Side-chain replacements in an antibody Fv directed at the surface composition regulator

The starting design was an antibody Fv modeled against a largely helical face of its target, the surface composition regulator, with both chains contributing loops. All structures and changes in binding described here were computed, and none was checked by experiment.

Target sequence: MNQQDINALKHFDFLARSFARMHALGQPVDIDAVTGNMSDEQQAWFRERYDHYRKQAERARVIELR

Starting design: VH: EVHLQQSGPELVKPGASVKMSCKTSGYISMTVTIHWMKQSHGKSLEWIGGIWFYIGGATYNQKFKVRATLTVGRSSSTAYMDLRSLTSEDSAVYYCVRTEYIRGERKAVWGAGTTVTVSS VL: DIVLTQSPGSLTVSLGQRATISCRASESLNSTNGIKLHWYQQKPGQSPKLLIYRASNLAFGIPARFNGSGSGTDFALTINPVEADDVATYFCQQDKSDPQTFGGGTKLEIK

Residues were numbered sequentially along each chain. Heavy-chain M30, W52, I55 and T59 covered a mostly hydrophobic target patch formed by H11, F12, F14, L15 and F19. Heavy-chain T31, T33 and T99 converged on target N37 through hydrogen bonds, and heavy-chain Y101 lay against target A33 and G36. The light chain supplied mostly polar contacts to target D40, Q42, Q43 and the nearby backbone. Each candidate was built on and compared with the best design so far, termed the reference.

1. According to the prediction, the heavy-chain T31H/I102T variant bound the target worse than the reference. In CDR-H1, histidine reached target D30 and A33, but the backbones of heavy-chain positions 31 and 99 both lost hydrogen bonds to target N37, which may have outweighed the added packing. Position 102 had no stable contact in either form, and the starting design was retained.

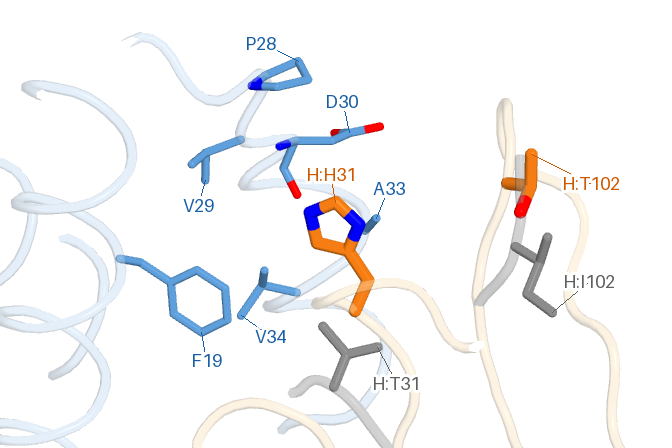
Heavy-chain T31H/I102T with target F19, D30, A33 and V34, showing old side chains in gray, new ones in orange and target residues in blue. Each close-up shows one of several predicted models, with close polar atoms joined by dashes; the text goes by what most predictions agree on, which may be fewer bonds.

2. The next candidate modeled was heavy-chain I55L/T99V, and it appeared to leave binding essentially unaffected. Leucine preserved the packing against target F14 and L15. Valine exchanged a side-chain hydrogen bond to target N37 for packing while keeping the backbone bond, suggesting that the threonine hydroxyl was dispensable. Neither replacement was kept.

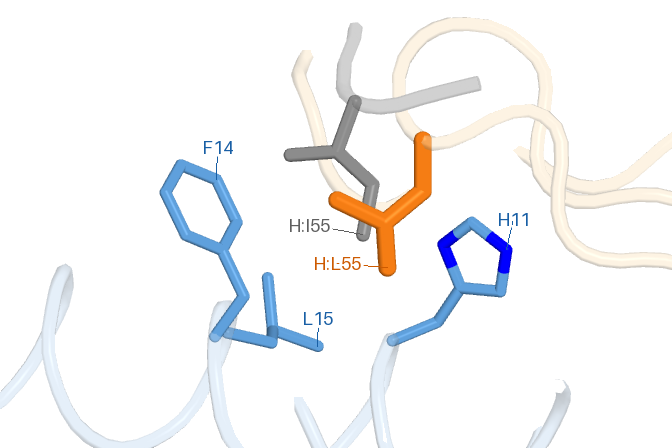
Heavy-chain I55L beside target H11, F14 and L15.

3. Relative to the reference, heavy-chain T33V/G57W strengthened the predicted association with the target. Glycine in CDR-H2 had only grazed target H11, whereas tryptophan spread across target A8, H11, F12 and Q42. Valine stayed against target N37 without threonine's hydrogen bond. Surface buried by the indole ring was a plausible cause, although the replacements were not separated. This candidate became the reference.

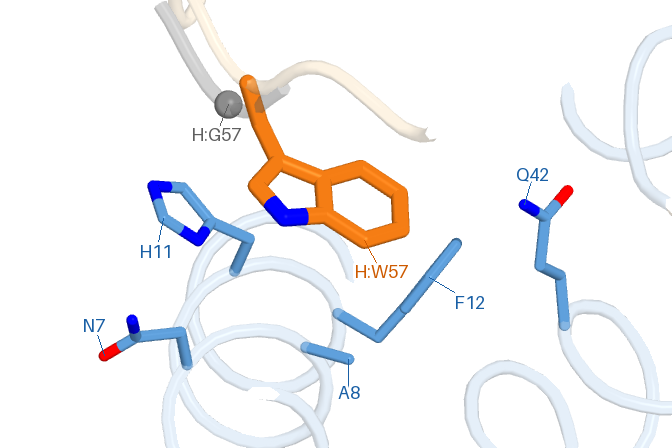
Heavy-chain G57W with target A8, H11, F12 and Q42.

4. The heavy-chain I55V/Y101G replacements were predicted to leave the antibody less able to bind the target. Valine retained isoleucine's partners, but glycine in CDR-H3 surrendered the tyrosine's packing against target A33 and G36, making the missing ring the likelier cause. The reference stood.

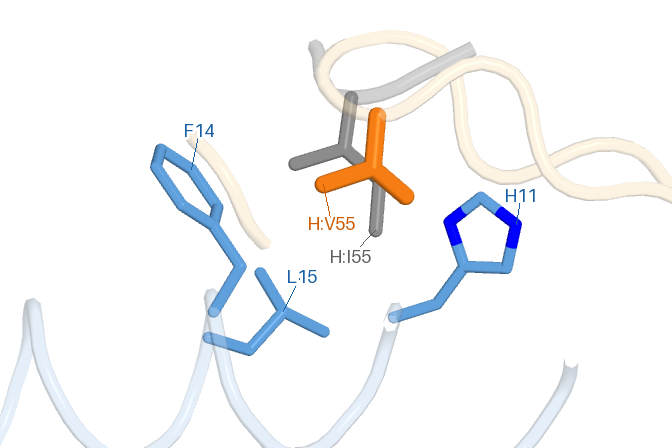
Heavy-chain I55V beside target H11, F14 and L15.

5. By prediction, the light-chain D95G/S97F variant bound far worse than the reference and was discarded. Both original CDR-L3 residues had only marginal contacts, and phenylalanine found no lasting partner. Light-chain N33 stopped packing against target Q43, and light-chain K36 lost its bond to the target G36 backbone, suggesting an indirect disturbance of CDR-L1.

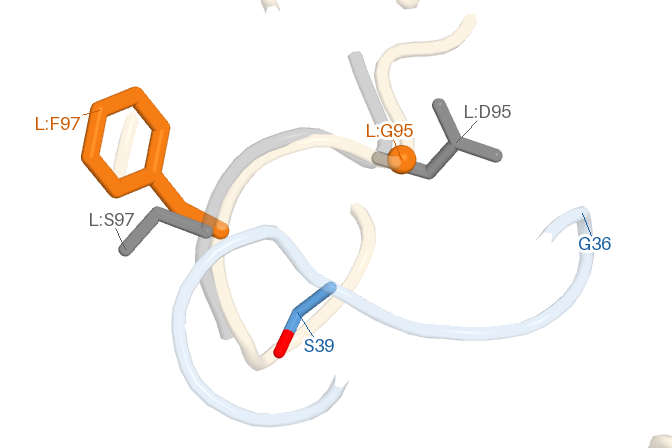
Light-chain D95G/S97F with target G36 and S39.

6. When heavy-chain W57Y was modeled with light-chain N33S, binding appeared about the same. Tyrosine still covered target A8, H11 and F12, though not Q42. Serine lost the bond to the target T35 backbone but still hydrogen-bonded to target Q43. Each replacement apparently conserved the essential chemistry, and the reference was unchanged.

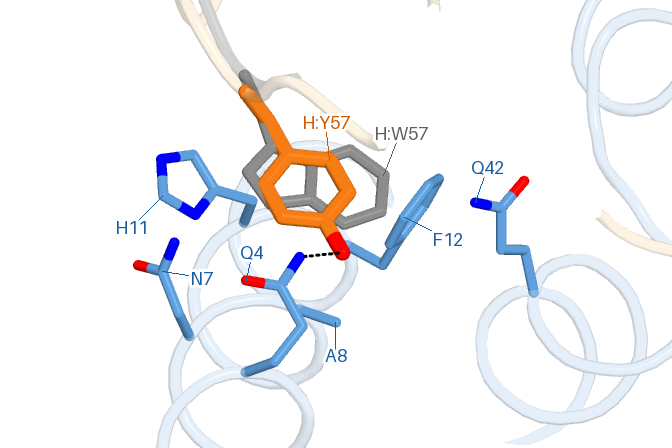
Heavy-chain W57Y with target A8, H11, F12 and Q42.

7. Compared with the reference, heavy-chain T31H/E105I strengthened the computed association and was carried forward. Histidine traded target F19 for L15 and A33, retained V34 and, unlike in candidate 1, kept its backbone bond to target N37. Heavy-chain Y54 gained target H11, while heavy-chain I55 left target F14 for A8 and F12. Position 105 made no persistent contact, though an indirect contribution remained possible. The value of histidine may thus have depended on the accompanying replacements.

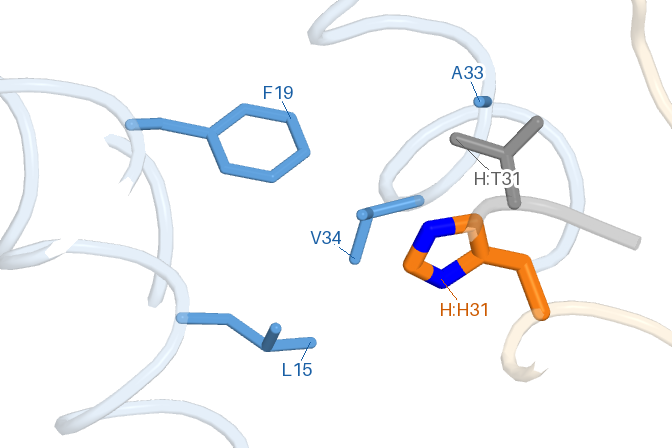
Heavy-chain T31H with target L15, F19, A33 and V34.

8. Heavy-chain G56F/R103Q was expected to leave the antibody about as able to bind as before. Phenylalanine did not settle against the target, and glutamine kept arginine's hydrogen bond to target D30, presumably because that bond used the antibody backbone. The pair was not adopted.

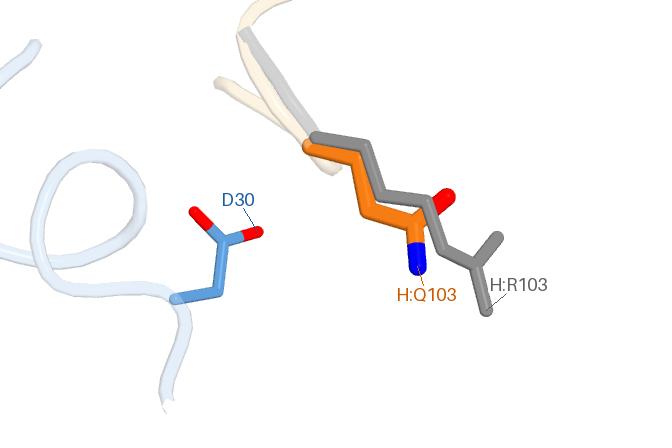
Heavy-chain R103Q beside target D30.

9. According to the prediction, heavy-chain Y101I with light-chain N33Y bound far worse than the reference, which was retained. The CDR-L1 asparagine had hydrogen-bonded to target D32, Q43 and the T35 backbone, whereas tyrosine merely rested against D32. Isoleucine kept target G36 but lost D32. A bulky ring probably suited the polar site poorly, although either replacement could have contributed.

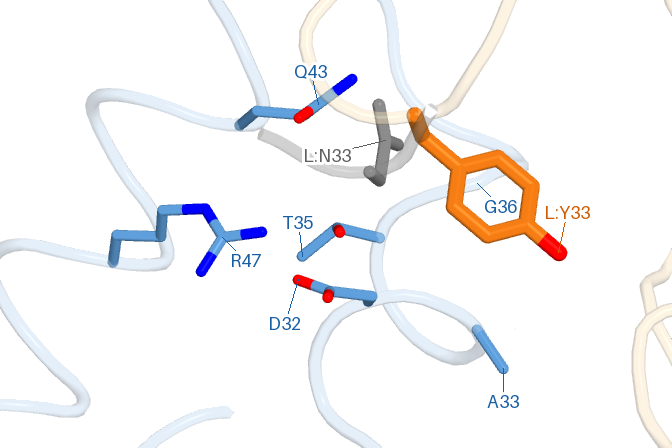
Light-chain N33Y with target D32, T35, Q43 and R47.

10. The double reversion heavy-chain H31T/W57G was modeled next, and it appeared to impair binding. Threonine preserved the backbone bond to target N37 and touched target F19 instead of L15. Glycine forfeited all that tryptophan held in this reference: packing with target Q4, A8, F12 and Q42, and a hydrogen bond to target D5. That loss seemed the more serious, and neither reversion was kept.

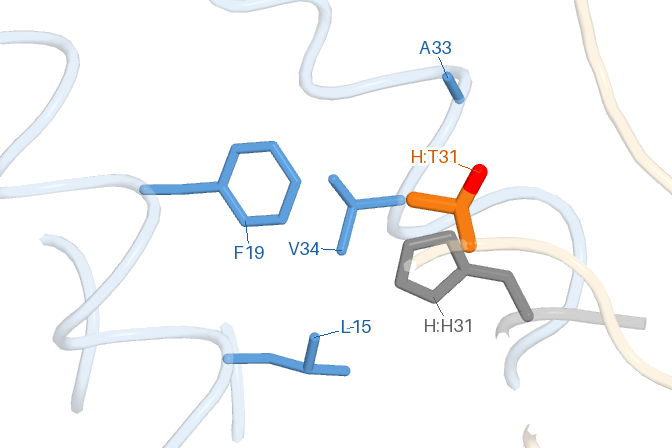
Heavy-chain H31T with target L15, F19, A33 and V34.

11. Relative to the reference, heavy-chain H31A/E100K greatly weakened the predicted association and was set aside. Alanine retained only target V34, losing L15, A33 and the backbone bond to N37. The CDR-H3 glutamate had scarcely reached target N37 and lysine had no stable partner, so any cost of the charge reversal was not evident from their contacts.

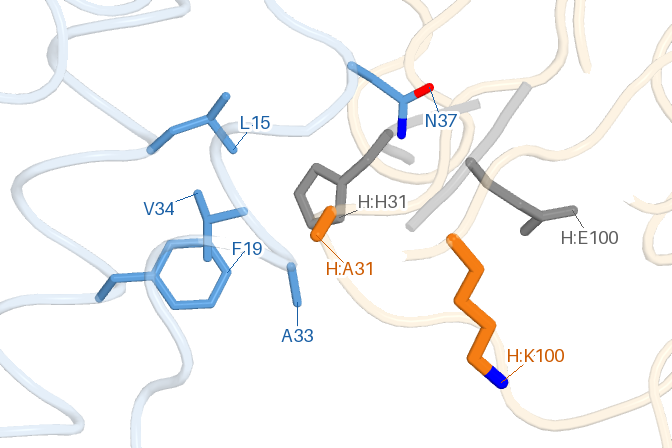
Heavy-chain H31A/E100K with target L15, A33, V34 and N37.

12. Heavy-chain Y101F with light-chain T32I was predicted to leave the antibody much less able to bind. Phenylalanine still lay against target D32 and G36, and isoleucine against target R47, so the local contacts did not explain the decline. Elsewhere, heavy-chain W52, Y54 and I55 lost target F12, H11 and A8, respectively. The reference remained in place.

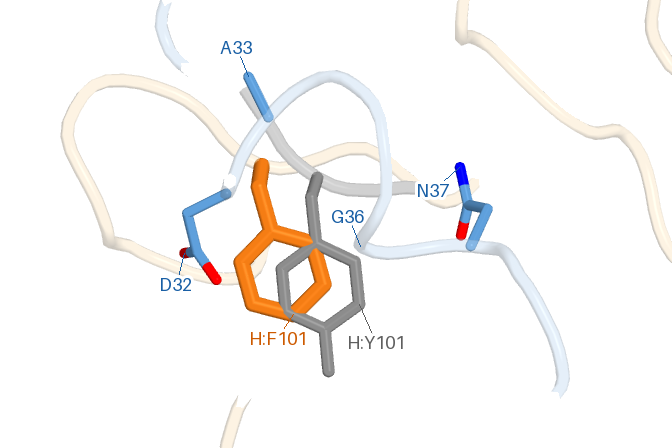
Heavy-chain Y101F with target D32, A33, G36 and N37.

13. In the prediction, the heavy-chain W57S/R103K variant bound far worse than the reference and was dropped. Serine engaged only target H11 in place of tryptophan's broad footprint, and lysine lacked the backbone bond to target D30. Together with candidates 3, 6 and 10, this suggested a preference for a large aromatic at heavy-chain position 57.

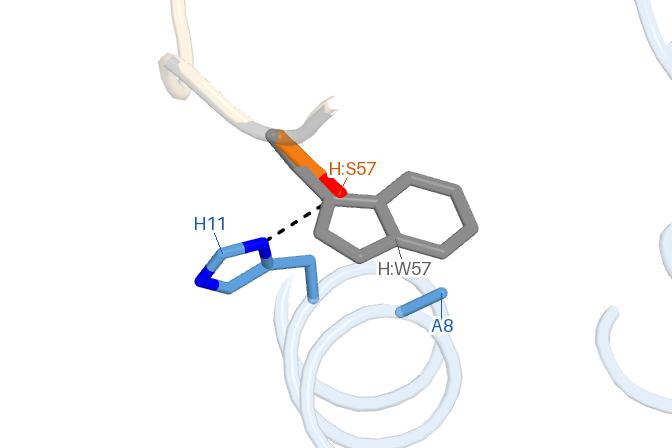
Heavy-chain W57S with target A8 and H11, the earlier antibody superimposed on the new placement.

14. Modeled together, heavy-chain V33K and light-chain K36E appeared to impair binding. The new lysine still packed against target N37 and bonded to its backbone, but the glutamate lost the bond to the target G36 backbone. A carboxylate cannot donate a hydrogen bond to a carbonyl as lysine can, which may explain the result. Neither replacement was retained.

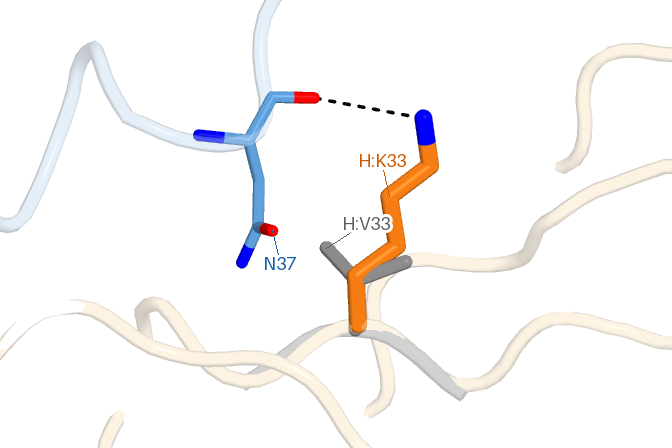
Heavy-chain V33K beside target N37.

15. Against the reference, heavy-chain T59N with light-chain T32S sharply weakened the computed association and was rejected. Serine exchanged packing against target R47 for a hydrogen bond to target Q43. Asparagine, like threonine, only brushed target Q42, but nearby heavy-chain W57 lost that residue. These modest changes did not fully account for so large an effect.

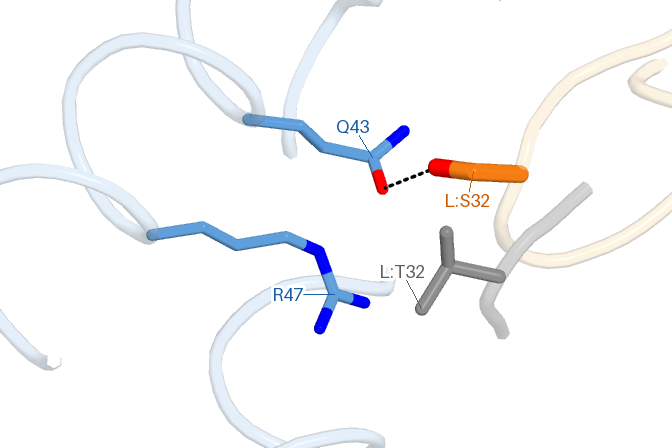
Light-chain T32S with target Q43 and R47.

16. Heavy-chain I55M with light-chain D95F was expected to leave the antibody far less able to bind. The Fv shifted on the target, and methionine met target L15 and S18 instead of A8, H11 and F12. Heavy-chain H31 and W57 lost their bonds to target N37 and D5, respectively. Phenylalanine remained peripheral, but this result and candidate 5 hinted at a structural role for light-chain D95. The reference was kept.

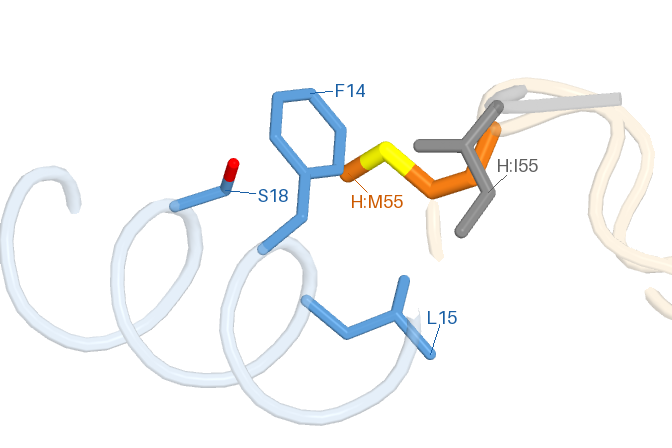
Heavy-chain I55M with target F14, L15 and S18, the earlier antibody superimposed on the new placement.

17. According to the prediction, the heavy-chain H31E/I55H variant bound far worse than the reference and was not adopted. Glutamate kept the backbone bond to target N37 but lost target L15, and its charge may have been unfavorable near target D30. Histidine bonded to target H11 while leaving A8 and F12 for F14 and L15. A salt bridge between light-chain R54 and target D32 also disappeared.

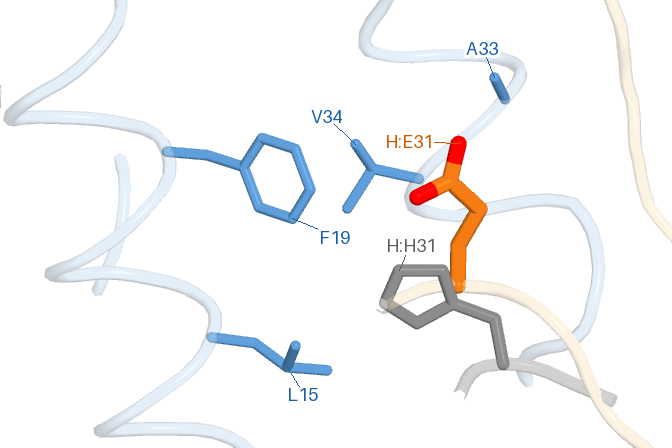
Heavy-chain H31E with target L15, F19, A33 and V34.

The best design overall was candidate 7, which carried heavy-chain T31H/T33V/G57W/E105I and the original light chain. Its interface was modeled with confidence, and it was predicted to bind far better than the starting design.

Final design: VH: EVHLQQSGPELVKPGASVKMSCKTSGYISMHVVIHWMKQSHGKSLEWIGGIWFYIGWATYNQKFKVRATLTVGRSSSTAYMDLRSLTSEDSAVYYCVRTEYIRGIRKAVWGAGTTVTVSS VL: DIVLTQSPGSLTVSLGQRATISCRASESLNSTNGIKLHWYQQKPGQSPKLLIYRASNLAFGIPARFNGSGSGTDFALTINPVEADDVATYFCQQDKSDPQTFGGGTKLEIK

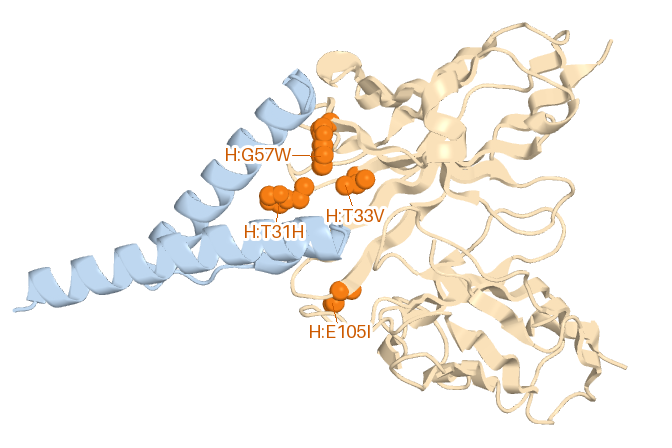
The final complex, with the target in pale blue, the antibody in pale orange and side chains that differ from the start as orange spheres.

Because replacements were made in pairs, preferences at single positions remained inferences. The predictions favored broad hydrophobic coverage of the target helix around A8, H11 and F12, supplied by heavy-chain W52 and Y54, a branched aliphatic at heavy-chain position 55, and tryptophan or tyrosine at 57. They also favored backbone hydrogen bonds to target N37 from heavy-chain positions 31 and 99, with histidine at 31 where that bond survived, a compact valine at 33, and tyrosine at 101 against target G36.

On the light chain, the predictions favored polar complementarity: a small hydrogen-bonding residue at position 33 for target Q43, lysine at 36 for the target backbone, and R54 and K96 beside target D32 and D40. They argued against shrinking the heavy-chain aromatics at 57 and 101, placing alanine or an acid at heavy-chain 31, adding bulk at light-chain 33, or reversing the charge at light-chain 36. They also supported preserving light-chain T32 and D95, since every candidate that altered either was predicted to bind far worse, despite the limited contact those residues made with the target.